What a nanobody needs in order to bind the chaperone NapD

The target here is NapD, a small chaperone from Gammaproteobacteria that helps with maturation of the periplasmic nitrate reductase. The sequence below may be just one domain of it. The binder is a nanobody, and both chains are numbered straight through from their first residue, so don't expect the usual antibody numbering.

Target sequence: MNLSGILVVVPPARVEDATRALNVLPGVEVHHVEPATGRIVVVQEAETVEGEVAALCRIKALPGVMLAEMVYHVFDETPPERDAIPAEMAES

Starting binder: EVQLVESGGGLVQAGGSLRLFCAASGFTISNEVLAWLRQAPGKRREWVALIFSDGLPNYADSVKDRFTISRDNAKNTVSLQMNSLKPEDTAIYFCARGSFGQRALWGQGTQVTVSS

Modelled complex:
Amino acid sequence: MNLSGILVVVPPARVEDATRALNVLPGVEVHHVEPATGRIVVVQEAETVEGEVAALCRIKALPGVMLAEMVYHVFDETPPERDAIPAEMAES
Amino acid sequence: EVQLVESGGGLVQAGGSLRLFCAASGFTISNEVLAWLRQAPGKRREWVALIFSDGLPNYADSVKDRFTISRDNAKNTVSLQMNSLKPEDTAIYFCARGSFGQRALWGQGTQVTVSS
């Protein structure tokens, strides 16, 4: 089980649509949204490293995404508890 | 209640076309992100296409240039035009609504079978 924390940056006007789109992608879960700055933190799950890279590329291709960057990565059977991904990790 | 209902699936020859429809009830789609996903037997559900509230679409690479997602806010429907169909496109196709902070709403699916 591979888990990635991904910072997604969109224009603030796109935050609602981007969050909705991210929540429909298989293996992607939105954990934090800062509407005023357009920063969204997601956790992405994949079976393989190749799957993680493909998922990151899909997120980068969403309309309005200005940045999508892996900010942490975990290999284990239990995902990290990351409700508390720091707001400072939303800066890029 | 709040639901999505897919229609338009069926059997089609390779190279053929189908148009899927997704009707929303219990909510209006005007401010929603809608998507199509599919699941072939023995495989994980995969994303196919999505469309933002302002009509901006995005597609999986495997269907790009063959499939077109569109929305009709007046009819409260989303559609998927599928051209140049391949046997690999055989799957149950699901309509979904993205959620802000919660799980997506899913329809029950419609079967598409592409024969060679």

A structure prediction model supplies all the structures and all the binding outcomes here; no assay has measured any of them.

The site centers on a target helix running from R14 to V24. It offers charge (R14, E16, D17, R20) interleaved with small or greasy spots (A18, A21, V24). Next to it are the loop residues L25 and P26, the strand residues E29 and V30, and a second patch made of E47, R58, A61, L62 and P63. In the starting design, binder E32 and D54 form salt bridges with target R20 and R14, binder S53 hydrogen-bonds to D17, and binder V33, F52, L56 and F100 pack against the surface. Framework residues L37, R44 and W47 cover the P26, E47 and L25/R58 side. That starting design is the first baseline, and each mutant below is compared with the baseline of the moment.

The first mutant is L56K. L56 sits in CDR2 and packs on target P63. The predicted affinity of the L56K variant, set against the baseline, comes out behind, so L56 stays. The lysine loses the P63 contact and ends up near target R14. Two positive charges close together, in place of a greasy contact, probably explain the drop.

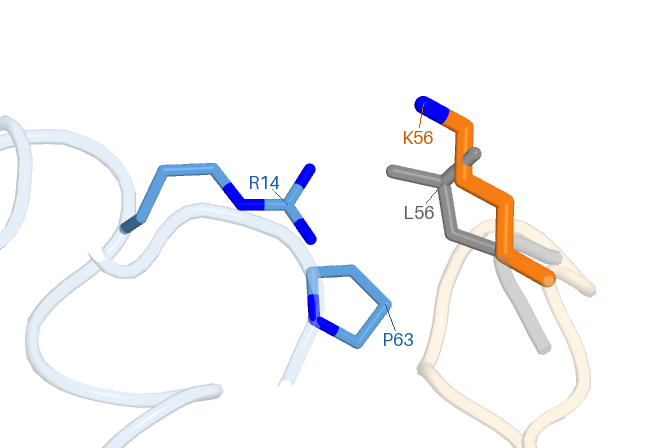
Close-up of L56K with target residues R14 and P63; the old side chain is gray, the new one orange and the target's residues blue. Each close-up shows one of several predicted models, with close polar atoms joined by dashes; the text goes by what most predictions agree on, which may be fewer bonds.

Next is F100L, in CDR3. F100 packs on target E16, T19 and R20. The predicted verdict on F100L is improved binding, and L100 joins the baseline. The leucine packs on the same three residues, so the contact list doesn't say why it does better. A smaller, non-aromatic side chain may simply suit this mixed patch, but that is a guess.

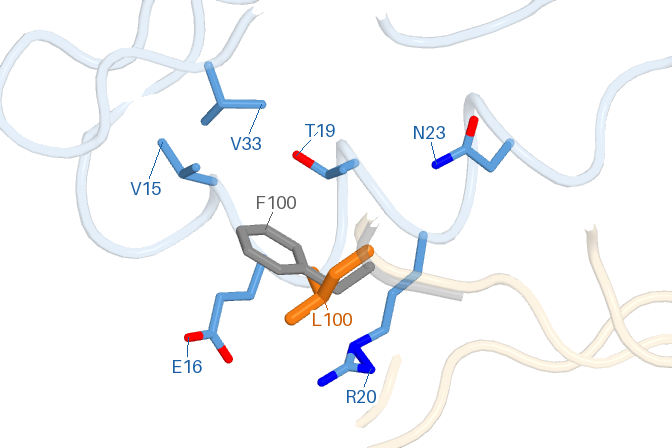
Close-up of F100L with target residues V15, E16, T19, R20, N23 and V33.

Back at position 56, the next mutant is L56V, again starting from a leucine that packs on target P63. Owing to L56V, the complex is predicted to stay as intact as before, and the baseline keeps its leucine. Valine still packs on P63. It is a little smaller but just as greasy, which is probably why it is tolerated where lysine is not.

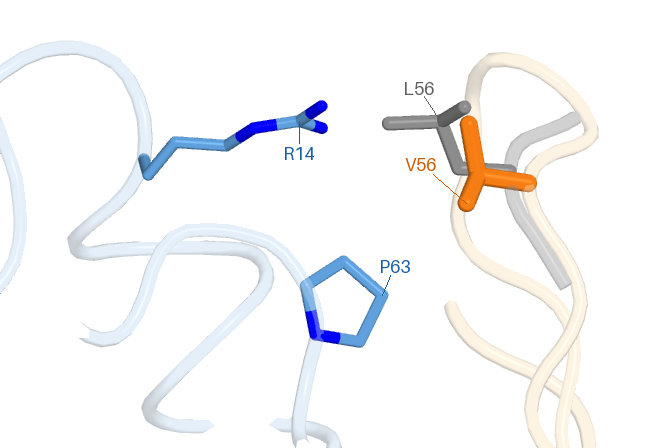
Close-up of L56V with target residues R14 and P63.

F52Y comes next, in the middle of CDR2. F52 packs on target R14, D17, A21 and P63. Should the binder carry F52Y, its affinity for the target is predicted to rise, and by a large margin, so Y52 enters the baseline. The tyrosine keeps all four packing contacts and adds a hydrogen bond from its side chain to the backbone of P63. That extra polar contact, gained without giving up the aromatic ring, is the likely reason.

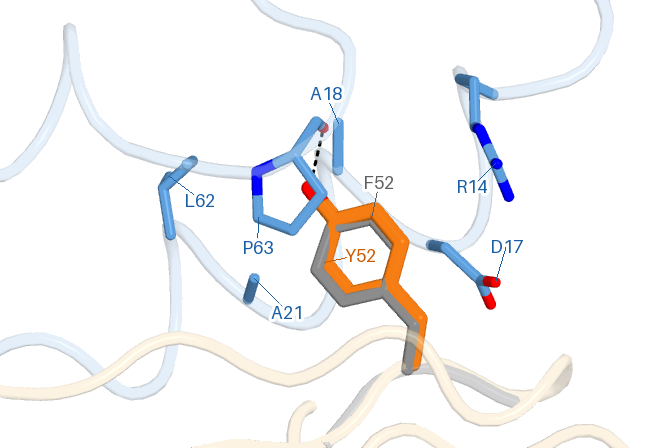
Close-up of F52Y with target residues R14, D17, A18, A21, L62 and P63.

S99M changes a CDR3 residue whose backbone hydrogen-bonds to target N23. Flagging S99M: by prediction, probably indistinguishable from the baseline, which keeps S99. The methionine's backbone makes the same bond. Nearby, the backbones of G98 and L100 pick up hydrogen bonds to R20 and N23, while binder R97 comes close to R20, a like charge. The side chain seems to matter little here because the contact belongs to the backbone.

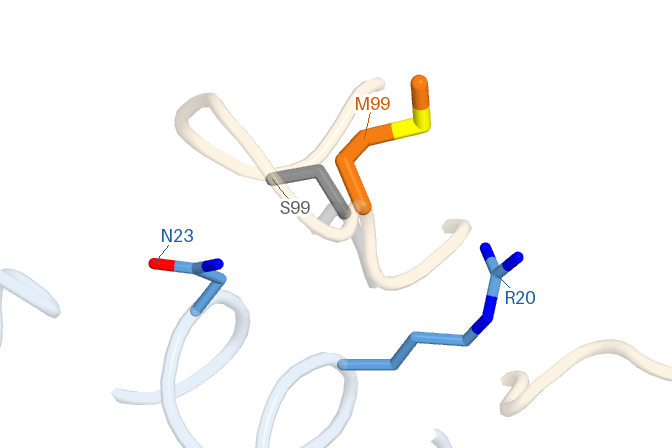
Close-up of S99M with target residues R20 and N23.

D54W replaces an acidic CDR2 residue. D54 makes a salt bridge with target R14, although it also sits near D17, another negative charge. The predicted affinity of the D54W variant, set against the baseline, comes out far behind, and D54 stays. The tryptophan does pack on R14 and D17, but the salt bridge is gone, and so are Y52's packing on R14 and S53's backbone hydrogen bond to D17. Losing the charge pairing is probably a large part of the damage.

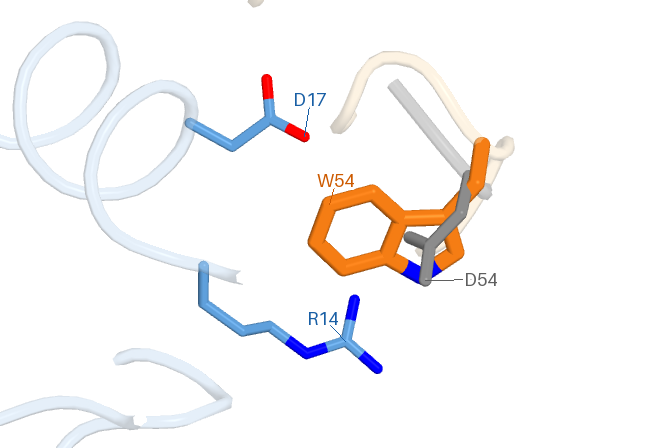
Close-up of D54W with target residues R14 and D17.

D54Y asks the same question with a different aromatic, again at the cost of the salt bridge to target R14. The predicted verdict on D54Y is strongly reduced binding, and the baseline doesn't move. Y54 packs on R14 and D17 much as the tryptophan does, and Y52 again loses its packing on R14. A polar hydroxyl on the ring is apparently no substitute for a negative charge facing an arginine.

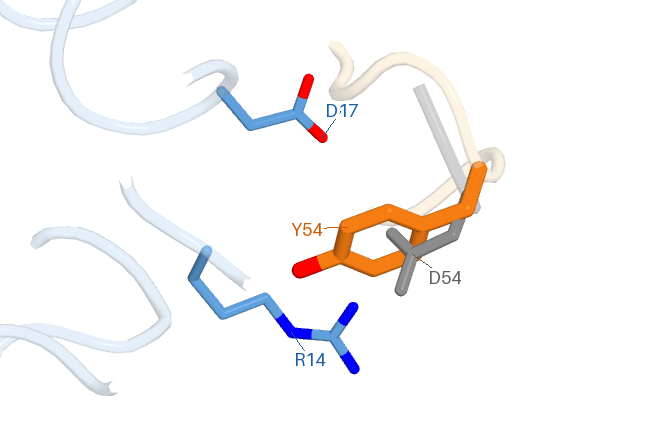
Close-up of D54Y with target residues R14 and D17.

S53N is one position over. S53 hydrogen-bonds to target D17 through both its backbone and its side chain. Owing to S53N, the complex is predicted to weaken, and S53 is kept. Asparagine is polar too, but N53 has only slight contact with D17 and makes neither hydrogen bond. The larger side chain probably fits less well in this spot, so polarity alone is not enough.

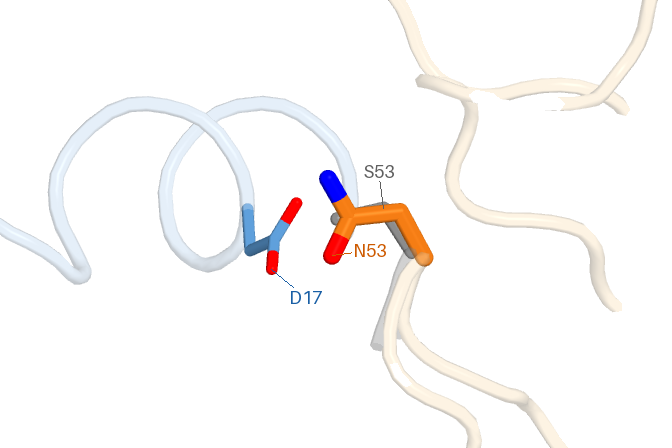
Close-up of S53N with target residue D17.

V33S moves to CDR1, where binder V33 packs on target D17, R20 and A21. Should the binder carry V33S, its affinity for the target is predicted to fall a long way, so V33 remains. On paper the serine looks busy: it hydrogen-bonds to D17, both side chain and backbone, and still packs on R20, while binder N31 adds a backbone hydrogen bond to R20. What goes missing is the packing on A21 and D17. Greasy bulk probably counts for more here than extra polar contacts.

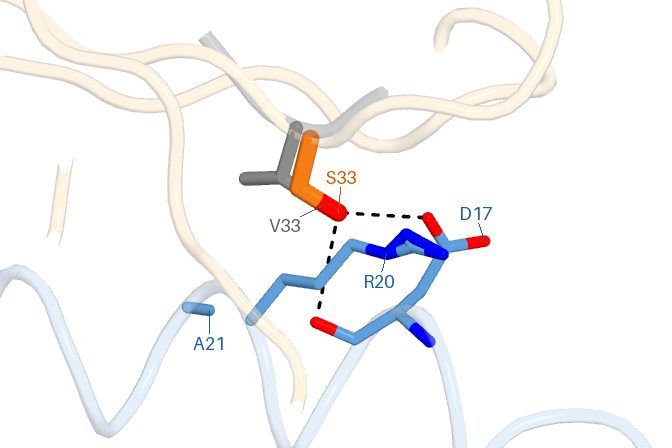
Close-up of V33S with target residues D17, R20 and A21.

N58A/A104P carries two mutations. N58, in CDR2, hydrogen-bonds through its side chain to the backbone of target A61 and packs on L62 and P63. A104, in CDR3, has no steady contact with the target. Flagging N58A/A104P: probably tighter than the baseline, as predicted, and both mutations are carried forward. A58 keeps the packing on L62 and P63 but loses the hydrogen bond, while P104 now packs on V24. The new greasy contact may help, but the two mutations are never separated, so neither gets the credit.

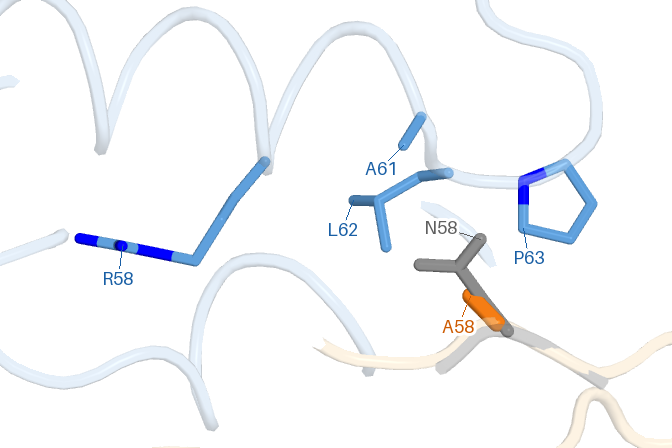
Close-up of N58A with target residues R58, A61, L62 and P63.

Q102S trims a CDR3 side chain that only grazes target N23, E29 and V30. The predicted affinity of the Q102S variant, set against the baseline, comes out even, and Q102 stays. The serine has just a marginal contact with N23, and Y52 gains some packing on A21. With so little contact at the start, there is probably little to lose.

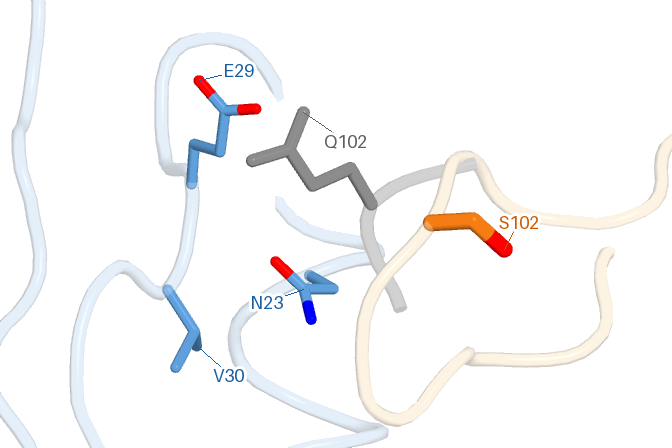
Close-up of Q102S with target residues N23, E29 and V30.

Y52W/G98Y is another double. Y52 packs on target R14, D17 and P63 and hydrogen-bonds to the P63 backbone; G98, in CDR3, lies lightly against R20. The predicted verdict on Y52W/G98Y is strongly reduced binding, and the baseline is unchanged. The model doesn't settle on a reliable placement for this mutant, so there are no new contacts to interpret, and the loss can't be assigned to either mutation.

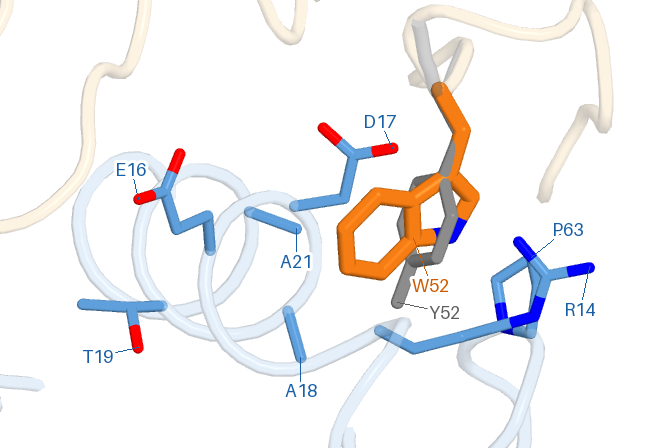
Close-up of Y52W, with the variant laid onto the earlier design's pose, and target residues R14, E16, D17, A18, T19, A21 and P63.

Y52L/S53G changes two neighbors at once: Y52, with its packing on target R14, D17 and P63 and its bond to the P63 backbone, and S53, with its two hydrogen bonds to D17. Owing to Y52L/S53G, the complex is predicted to weaken, and both originals stay. L52 packs only on P63, and G53 has little contact with D17. Leucine has no hydroxyl and glycine no side chain, so lost polar contacts are a fair suspect, but the two losses can't be weighed separately.

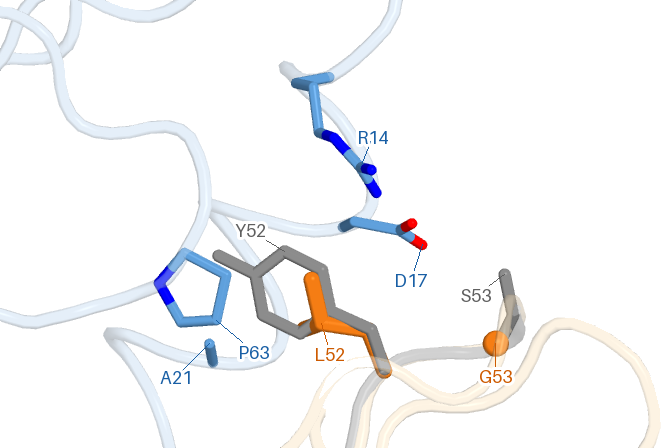
Close-up of Y52L and S53G, with the old binder laid onto the new pose, and target residues R14, D17, A21 and P63.

Y52P tests position 52 by itself, with the same tyrosine contacts to target R14, D17 and P63 at stake. Should the binder carry Y52P, its affinity for the target is predicted to fall steeply, so Y52 holds its place. Proline still packs on P63, but the contacts with R14 and D17 and the hydrogen bond are gone, and L56 loses its packing on P63 as well. A small side chain with no ring hydroxyl probably can't do the tyrosine's job.

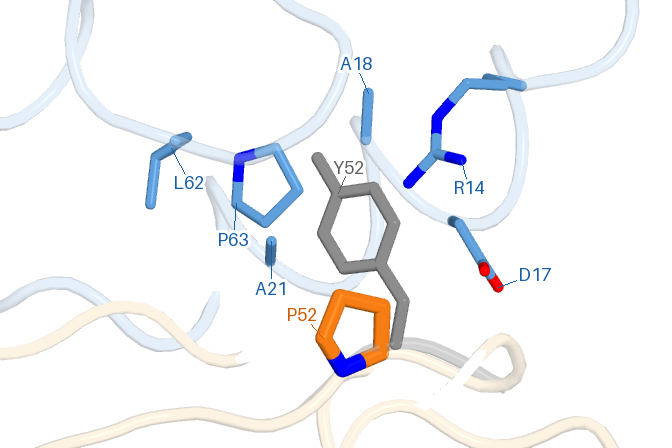
Close-up of Y52P with target residues R14, D17, A18, A21, L62 and P63.

L100K puts a charge where the binder's leucine packs on target E16, T19 and R20. Flagging L100K: probably indistinguishable from the baseline, according to the prediction, and L100 is retained. K100 forms a salt bridge with E16 and still packs on R20, but it is also close to R20's like charge. The attraction and the repulsion plausibly offset each other.

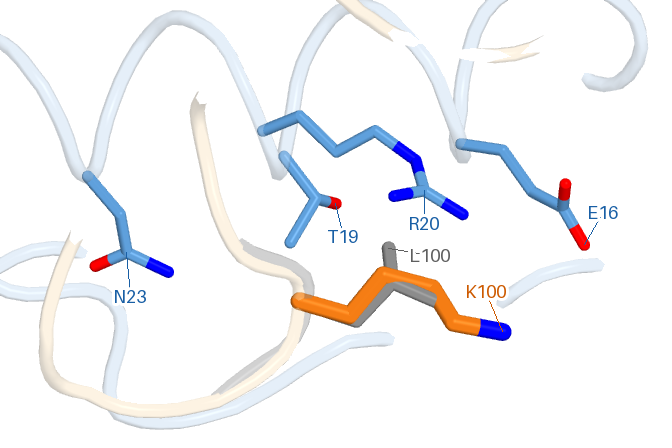
Close-up of L100K with target residues E16, T19, R20 and N23.

N31G removes a CDR1 side chain that has only glancing contact with target D17 and R20. The predicted affinity of the N31G variant, set against the baseline, comes out even, and N31 stays. The glycine touches the same two residues just as lightly, so that side chain probably contributes very little.

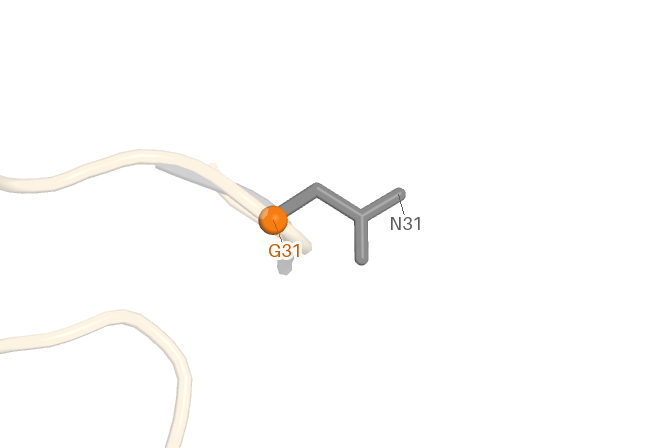
Close-up of N31G, with no target residue close enough to be drawn.

E32D/G101D pairs a CDR1 mutation with a CDR3 one. E32 makes a salt bridge with target R20, and the backbone of G101 hydrogen-bonds to N23. The predicted verdict on E32D/G101D is unchanged binding, and the baseline stands. D32 keeps the salt bridge, as its matching charge would suggest, while D101 has no steady contact with the target. Losing the G101 bond has no visible net cost in this pairing.

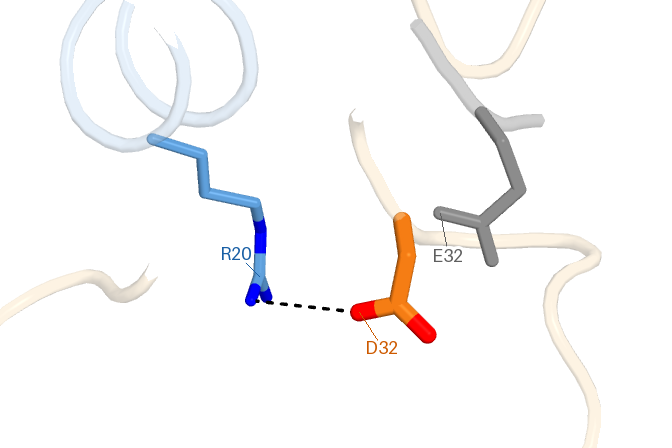
Close-up of E32D with target residue R20.

S99R returns to the CDR3 serine whose backbone bonds to target N23. Owing to S99R, the complex is predicted to stay intact as before, and S99 is kept. The arginine's backbone holds the same bond, Q102 adds a backbone bond to N23, and Y52 and P104 gain packing on A21 and N23. As with methionine, the side chain seems to matter little while the backbone contact survives.

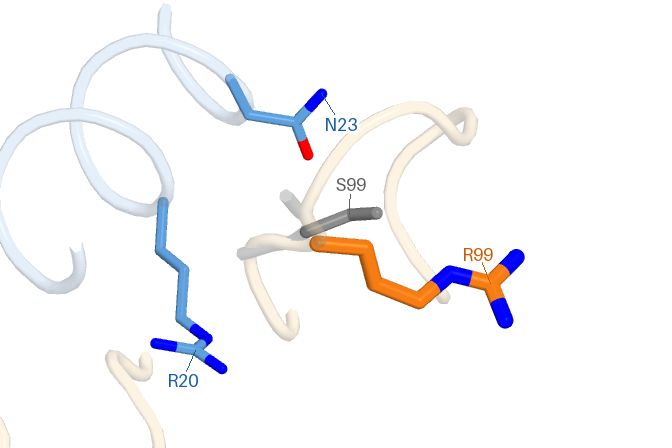
Close-up of S99R with target residues R20 and N23.

That leaves the baseline from N58A/A104P as the best design overall. It differs from the start by F52Y, N58A, F100L and A104P, and it is predicted to bind far better than the starting design.

Final binder: EVQLVESGGGLVQAGGSLRLFCAASGFTISNEVLAWLRQAPGKRREWVALIYSDGLPAYADSVKDRFTISRDNAKNTVSLQMNSLKPEDTAIYFCARGSLGQRPLWGQGTQVTVSS

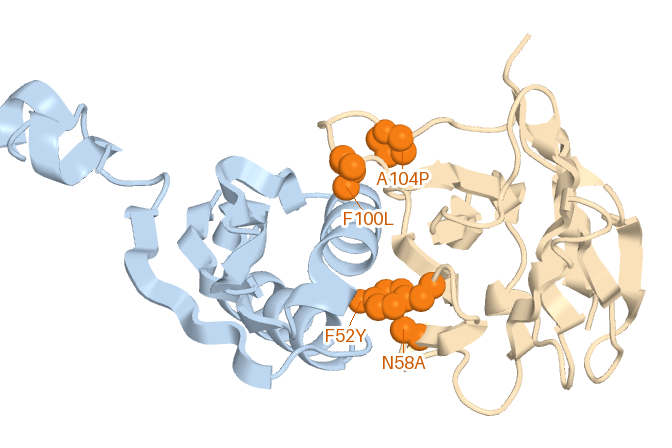
The whole final complex, with the target pale blue, the binder pale orange and the side chains that differ from the start shown as orange spheres.

So what does this target want? The predictions favor a CDR2 that does most of the precise work. Position 52 wants a tyrosine: a ring to lie against R14, D17 and P63, plus a hydroxyl for the P63 backbone. Phenylalanine is predicted to be much weaker, and proline worse than tyrosine by a wide margin; leucine and tryptophan also fare badly, though only in company with other mutations. Position 54 wants a negative charge for R14, and aromatics there are predicted to be costly even though they make contact. Position 53 favors a small serine that can bond to D17. Position 56 wants a greasy side chain against P63, leucine or valine, and not a positive charge near R14.

In CDR1, position 33 wants greasy bulk over D17, R20 and A21, and position 32 an acid for R20; aspartate seems as good as glutamate, though it was only tried together with G101D. In CDR3, position 100 is more forgiving: leucine is favored over phenylalanine, and lysine looks equivalent to leucine. Position 99 works through its backbone, and positions 31 and 102 tolerate trimming. Alanine at 58 with proline at 104 is favored as a pair, with the split unknown. The framework contacts from L37, R44 and W47 were never varied, so their importance stays open.

The general lesson is to match the charges on R14 and R20, keep greasy contacts on A21 and P63, and be wary of trading either for a longer list of contacts.